# Shaping a minibinder against a bacterial DUF192 protein

The target is a DUF192 domain-containing protein from bacteria.

Target sequence: MKTIRIKKANNIKEKMIGFIGKQESYPLLIETHFGIHTFGVKFPIDVLVLDNLHKVISLRENLKPNRIFLWNIKHNKVLELPQKTIKEKNLKVGDIIKIILE

Starting binder sequence: MSEEEKVIEKLENILSKLERKPGGDPELMDSLRQVISRLKSGEVTAKGYLEALNPPEFIAKLVQ

The two are predicted to dock like this:
């Protein structure tokens, strides 16, 4: 089991825009259906898609700006992570994530 | 015309413009094809697409 410490999006702006316009990234849990995009994001990010048991269903390493990433519509829990987090924690599809809200 | 058909028509037009650009963006074009396919199949509604991807901002950048 692998642990990720997050800041949950605590205001409407963070939930709507994620990292758009930000200078740095931090672990962020969002809820959105089937897809995200990185138009307006200034740096690559890592992405995990989780099921309701926090199992990694899909992931994308080094998602660059100006991209669209899609997954299965039945999943809506998404962790947006700093670049290289997947590699540093050796995260894989099937891993179960312990999320610690800070 | 249904909301799905309106969104599909707009996205197909954008994809056509991207296909004409020199140096293309194959990954982005493939992603747009997948979005269009899911709308055509009914897997995704026009409302679901608009809510998930917030397309006005990225569509505006793509057509510039």

All structures and binding outcomes here are computed predictions, not laboratory measurements.

## Helix 2, helix 3 and the loops

What happens to binding when the binder carries L28→V and Y49→F? It is predicted to fall sharply. In the parent sequence, L28 rests against target F39 and I68, and Y49 against target F34. The variant cannot be placed reliably on the target. Valine's shorter reach or the missing tyrosine hydroxyl could be responsible.

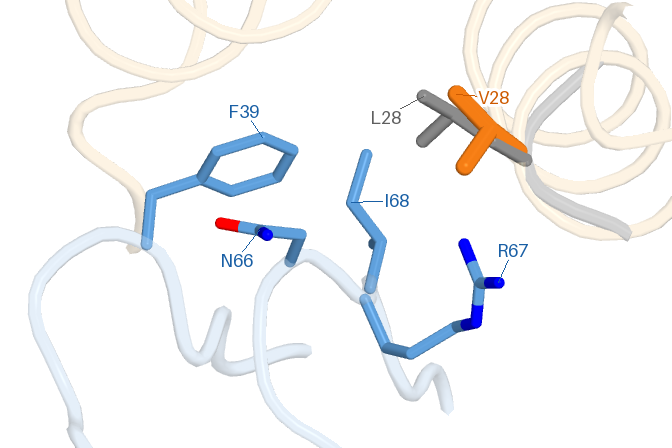
L28→V is overlaid on the parent's pose near target F39 and I68, with the old side chain gray, the new one orange and target residues blue. These views use one predicted model apiece and draw its polar contacts as dashes; the discussion ignores those that don't recur across predictions.

Is binding preserved, improved or reduced following D25→Y and N54→Y? Greatly reduced, in the prediction. Binder D25 forms a salt bridge with target R67, which neutral tyrosine cannot replace, while binder N54 only grazes target H37. No dependable complex emerges to show where either new ring would sit.

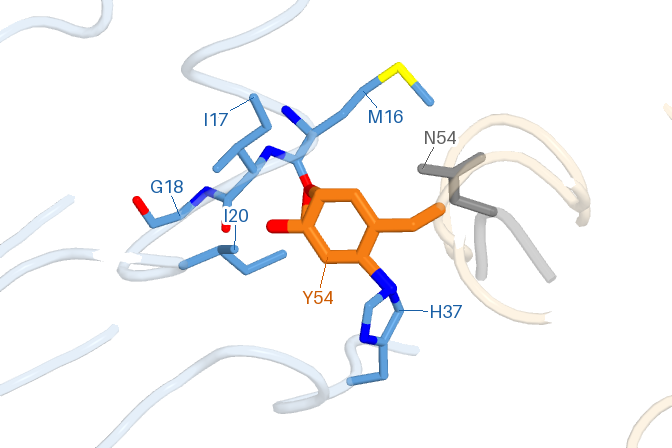
N54→Y is shown with target M16, I20 and H37.

How do D25→H and E43→R affect the thermodynamic favourability of binding? It is expected to drop steeply, and the binding geometry becomes uncertain. Histidine also removes the negative charge facing target R67, a plausible cost. The accompanying charge reversal falls on a binder loop that only brushes target I73.

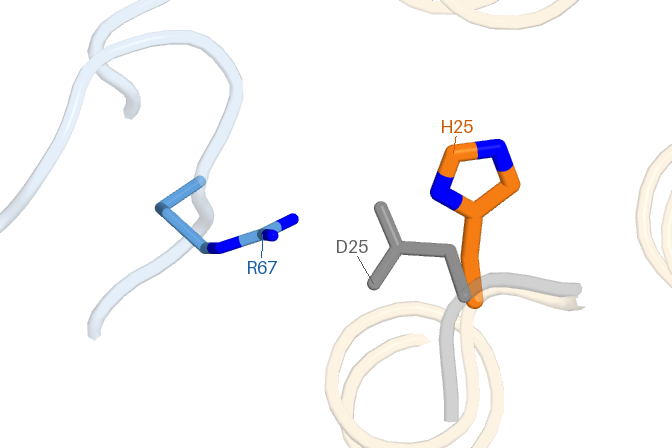
D25→H is overlaid on the parent's pose beside target R67.

Do R38→S and L53→F raise, lower or preserve binding? They lower predicted binding substantially. Binder R38 lies against target L70 and hydrogen-bonds to the backbone of target W71, probably beyond serine's reach. Binder L53 nestles among target F34, G35, I36 and I68. Without a trustworthy bound structure, the fit of its replacement is unknown.

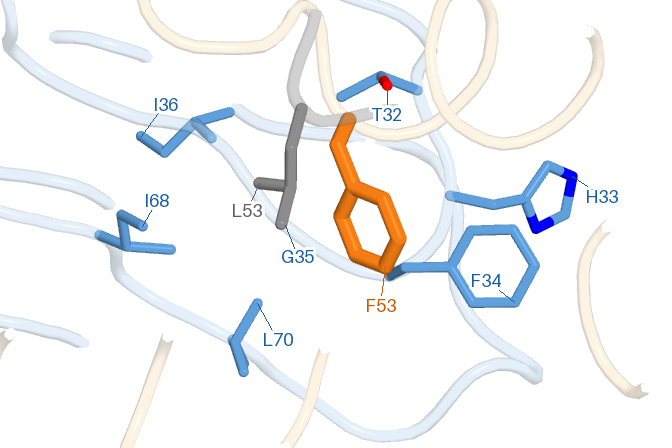
L53→F appears among target F34, G35, I36 and I68.

What happens to binding in the variant with G48→I and L53→F? Predicted binding rises sharply. Glycine hardly reaches target F34, whereas isoleucine presses against both F34 and I73. Binder F53 keeps leucine's neighbours and packs against target H37, where leucine made a backbone hydrogen bond, while binder R38 loses its contact with target L70.

Burying more nonpolar surface probably helps, although neither change is tested alone. Both carry forward into the new parent sequence.

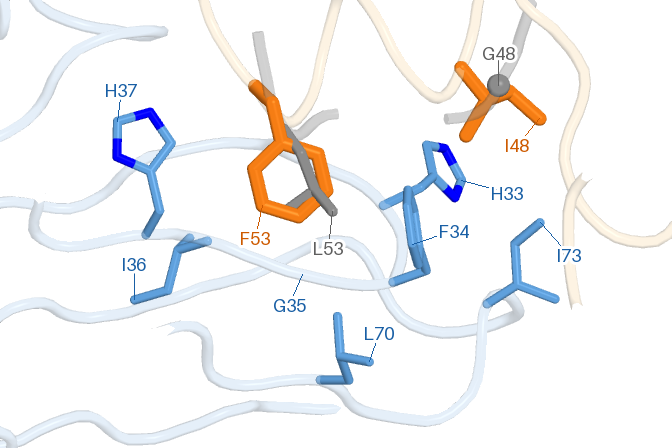
G48→I and L53→F are shown with target F34, I36, H37 and I73.

## Around target F34, F39 and I68

Is binding preserved, improved or reduced after L28→W and F58→L? The prediction is a large reduction, with no well-defined complex. In the parent sequence, L28 and F58 both contact target F39 and I68, and F58 also meets target H37. Tryptophan may crowd this shared patch, while leucine may leave part of it uncovered.

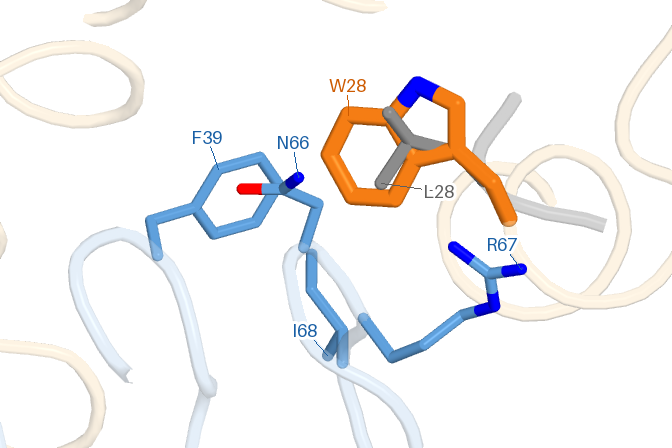
L28→W is shown beside target F39, N66, R67 and I68.

How does the favourability of binding respond to A52→I and F53→H? The computed favourability falls a long way. Binder A52 sits against target F34, where a branched side chain may not fit. Histidine at binder position 53 brings polar atoms to a largely oily site around target I36 and I68. Both explanations are tentative, since the variant's placement is unresolved.

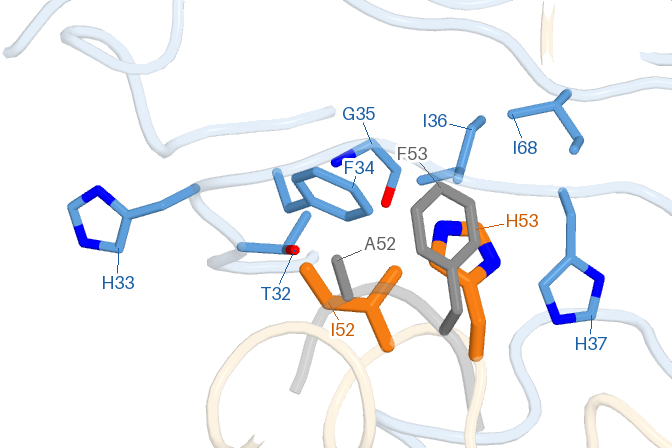
A52→I and F53→H appear with target F34, I36, H37 and I68.

Do E43→K and E51→M raise, lower or preserve binding? They lower it markedly in the model. Binder E43 packs against target I73 in the parent sequence, but lysine only skims it. Binder position 51 swaps a glancing contact with target T32 for one with M16.

Elsewhere, binder I48 loses target I73, and binder R38 shifts from target F34 to L70. Poorer coverage of F34 and I73 may explain the decline.

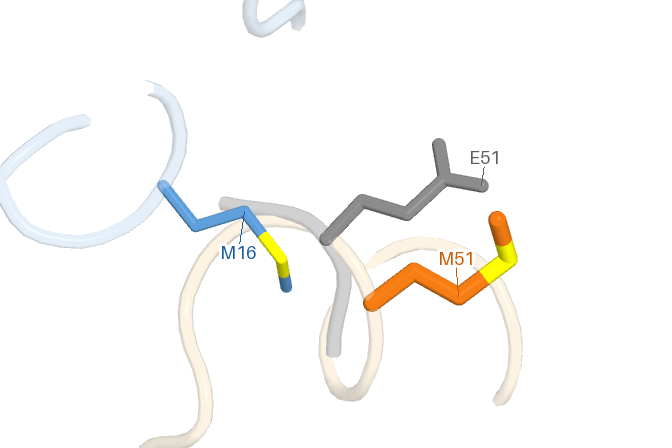
E51→M is shown next to target M16.

What happens to binding with Y49→I and F58→L? It is predicted to go down considerably. Binder I49 makes closer contact with target F34 than tyrosine does, but L58 gives up target F39 and I68 and scarcely reaches H37. Binder E43 and A52 also lose their packing against target I73 and F34, respectively. The losses appear to outweigh the local gain.

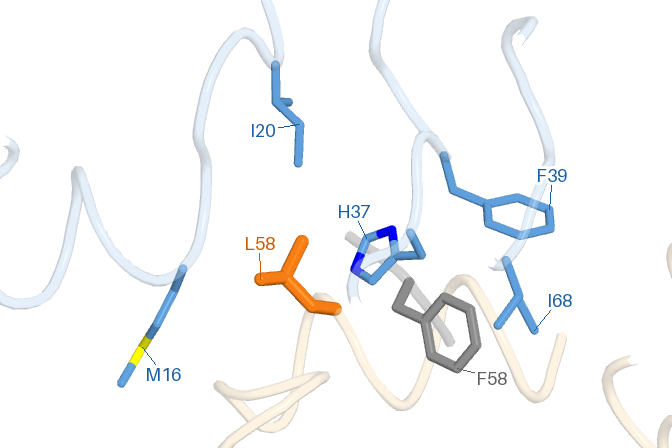
F58→L is shown with target H37, F39 and I68.

Is binding preserved, improved or reduced following E27→I and L28→A? Modelled binding is heavily reduced, and no convincing bound arrangement appears. Isoleucine cannot reproduce the salt bridges from binder E27 to target R60 and R67. Alanine is probably too small to span target F39 and I68, so charge pairing and packing may both suffer.

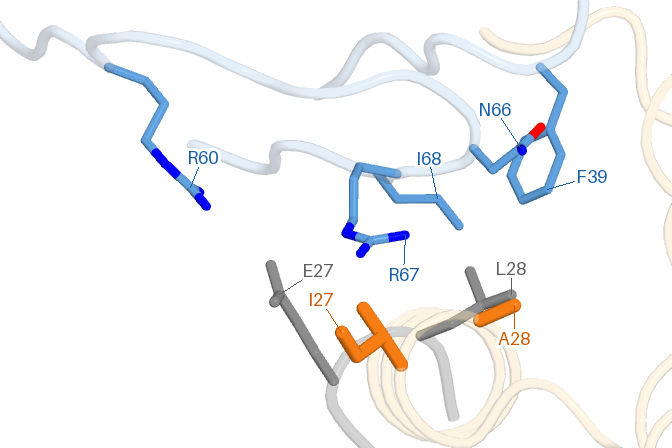
E27→I and L28→A appear with target F39, R60, R67 and I68.

How is the thermodynamic favourability of binding affected by L28→K and E51→S? It is expected to fall sharply. Lysine brings a charge to the nonpolar surface of target F39 and I68. That seems costlier than losing the faint contact between binder E51 and target T32, though the complex is too uncertain to confirm it.

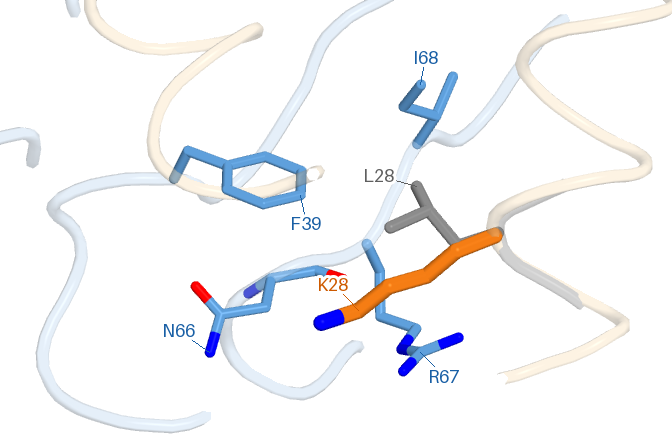
L28→K is overlaid on the parent's pose near target F39, R67 and I68.

## Helices 3 and 4 and their neighbours

Do F53→L and L62→F raise, lower or preserve binding? They raise predicted binding. Back at binder position 53, leucine keeps target F34, I36, H37 and I68 but lets go of G35. Binder F62 retains target F39 and extends to G40, where the absence of a side chain may leave room for a ring.

Binder N54 also gains a hydrogen bond to target H37, and binder F58 now reaches target I20. The benefit may come from this broader adjustment, and both changes enter the parent sequence.

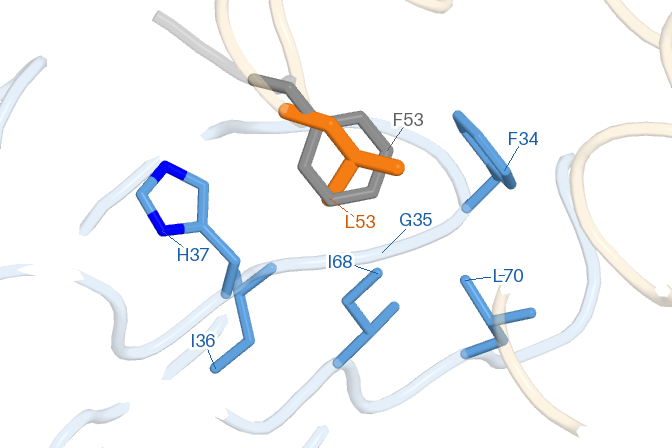
F53→L is shown among target F34, I36, H37 and I68.

What happens to binding in the variant with R38→Q and Y49→Q? It is predicted to weaken greatly, leaving no reliable docked structure. Binder R38 lies against target F34 and hydrogen-bonds to the backbone of W71, and glutamine may be too short to do both. Binder Y49 only brushes target F34, but its ring might support the binder's own fold.

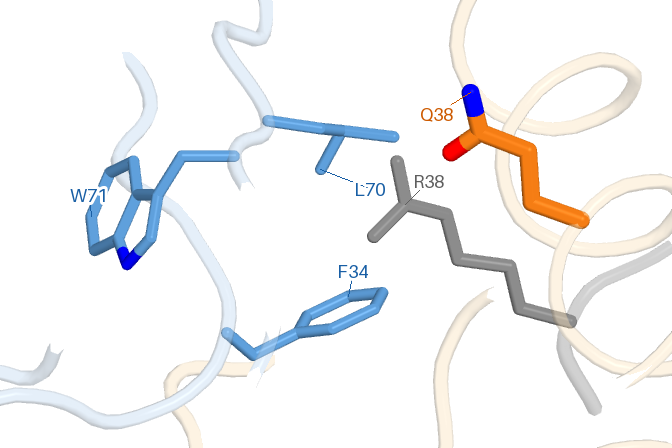
R38→Q is shown with target F34, L70 and W71.

Is binding preserved, improved or reduced after Y49→M and F58→E? Strongly reduced, according to the model. Methionine, like tyrosine, merely grazes target F34. Glutamate keeps target F39 but loses I20 and H37, suggesting that a small charged group replaces the ring poorly.

Binder I48 and L53 also lose target F34, and L53 loses target I68. New contacts, such as binder I59 with target H37, apparently do not compensate.

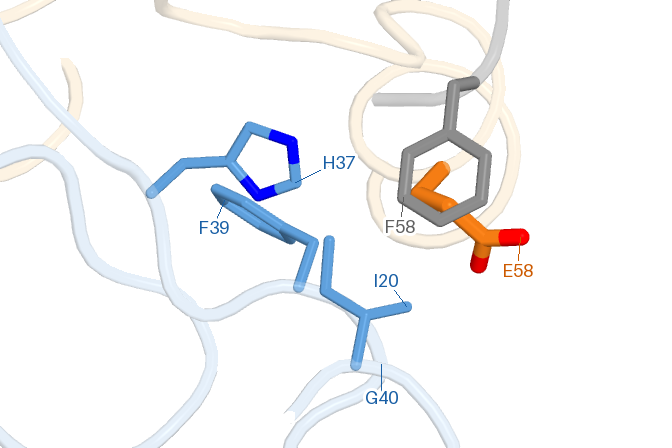
F58→E appears beside target I20, H37, F39 and G40.

How do Y49→R and F58→A affect the favourability of binding? The computed favourability drops steeply, and the binder's position is left in doubt. Alanine removes the ring that spans target I20, H37 and F39, while arginine adds a charge near target F34. Either could disturb this largely nonpolar interface.

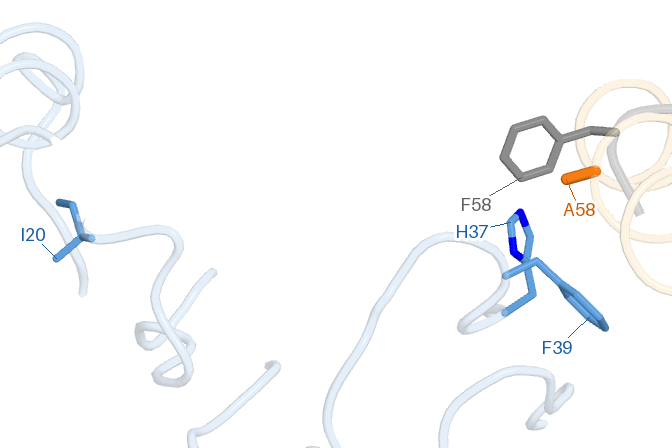
F58→A is shown with target I20, H37 and F39.

## Helix 2 and the loop before it

Do L28→D and R38→V raise, lower or preserve binding? They are predicted to lower it severely, with no settled binding geometry. Aspartate would probably pay to shed water against target F39 and I68. Valine's side chain cannot supply arginine's hydrogen bond to the backbone of target W71.

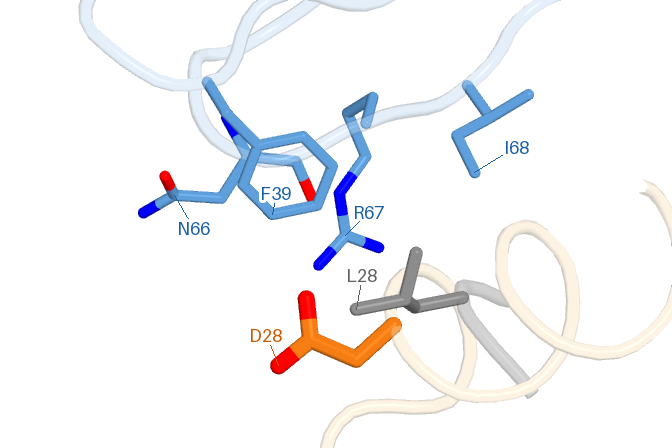
L28→D is overlaid on the parent's pose beside target F39 and I68.

What happens to binding with D25→W and E27→Q? Predicted binding goes down by a wide margin. Binder W25 rests against target N66 and binder Q27 hydrogen-bonds to target R67, but the salt bridges to target R60 and R67 are gone. Neutral contacts seem a poor substitute for complementary charge here.

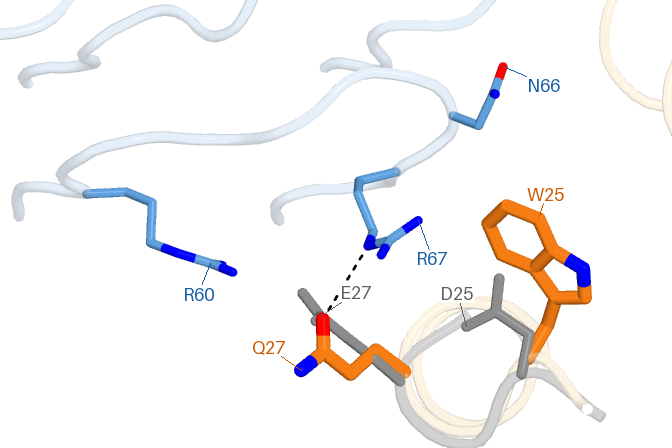
D25→W and E27→Q are shown with target R60, N66 and R67.

## The whole interface

The best design overall is the variant made by F53→L and L62→F. Because position 53 returns to leucine, it differs from the start only by G48→I and L62→F. Its interface is modelled with confidence, and its predicted binding is far better than that of the starting binder.

Final binder sequence: MSEEEKVIEKLENILSKLERKPGGDPELMDSLRQVISRLKSGEVTAKIYLEALNPPEFIAKFVQ

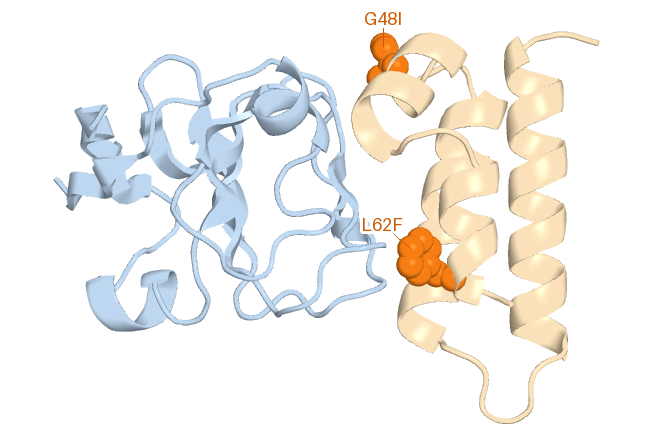
The final complex shows the target in pale blue and the binder in pale orange, with the side chains from G48→I and L62→F as orange spheres.

The predictions favour a broad nonpolar binder face. I48 covers target F34 and I73, L28 meets target F39 and I68, and leucine or phenylalanine at position 53 fills the site by target I36 and H37. On helix 4, the aromatic rings of F58 and F62 share target F39.

They also favour specific polar partners: acidic D25 and E27 opposite target R67, with E27 also reaching target R60, a long R38 for the backbone of target W71, and N54 for target H37.

Since the changes come in pairs, lessons about single positions remain inferences. Still, the predictions argue against removing those acids, shortening R38, resizing or charging L28, putting histidine at position 53, or giving up the ring at position 58. Every variant that replaces binder Y49 also fares much worse, so it is safer kept despite its light contact with the target.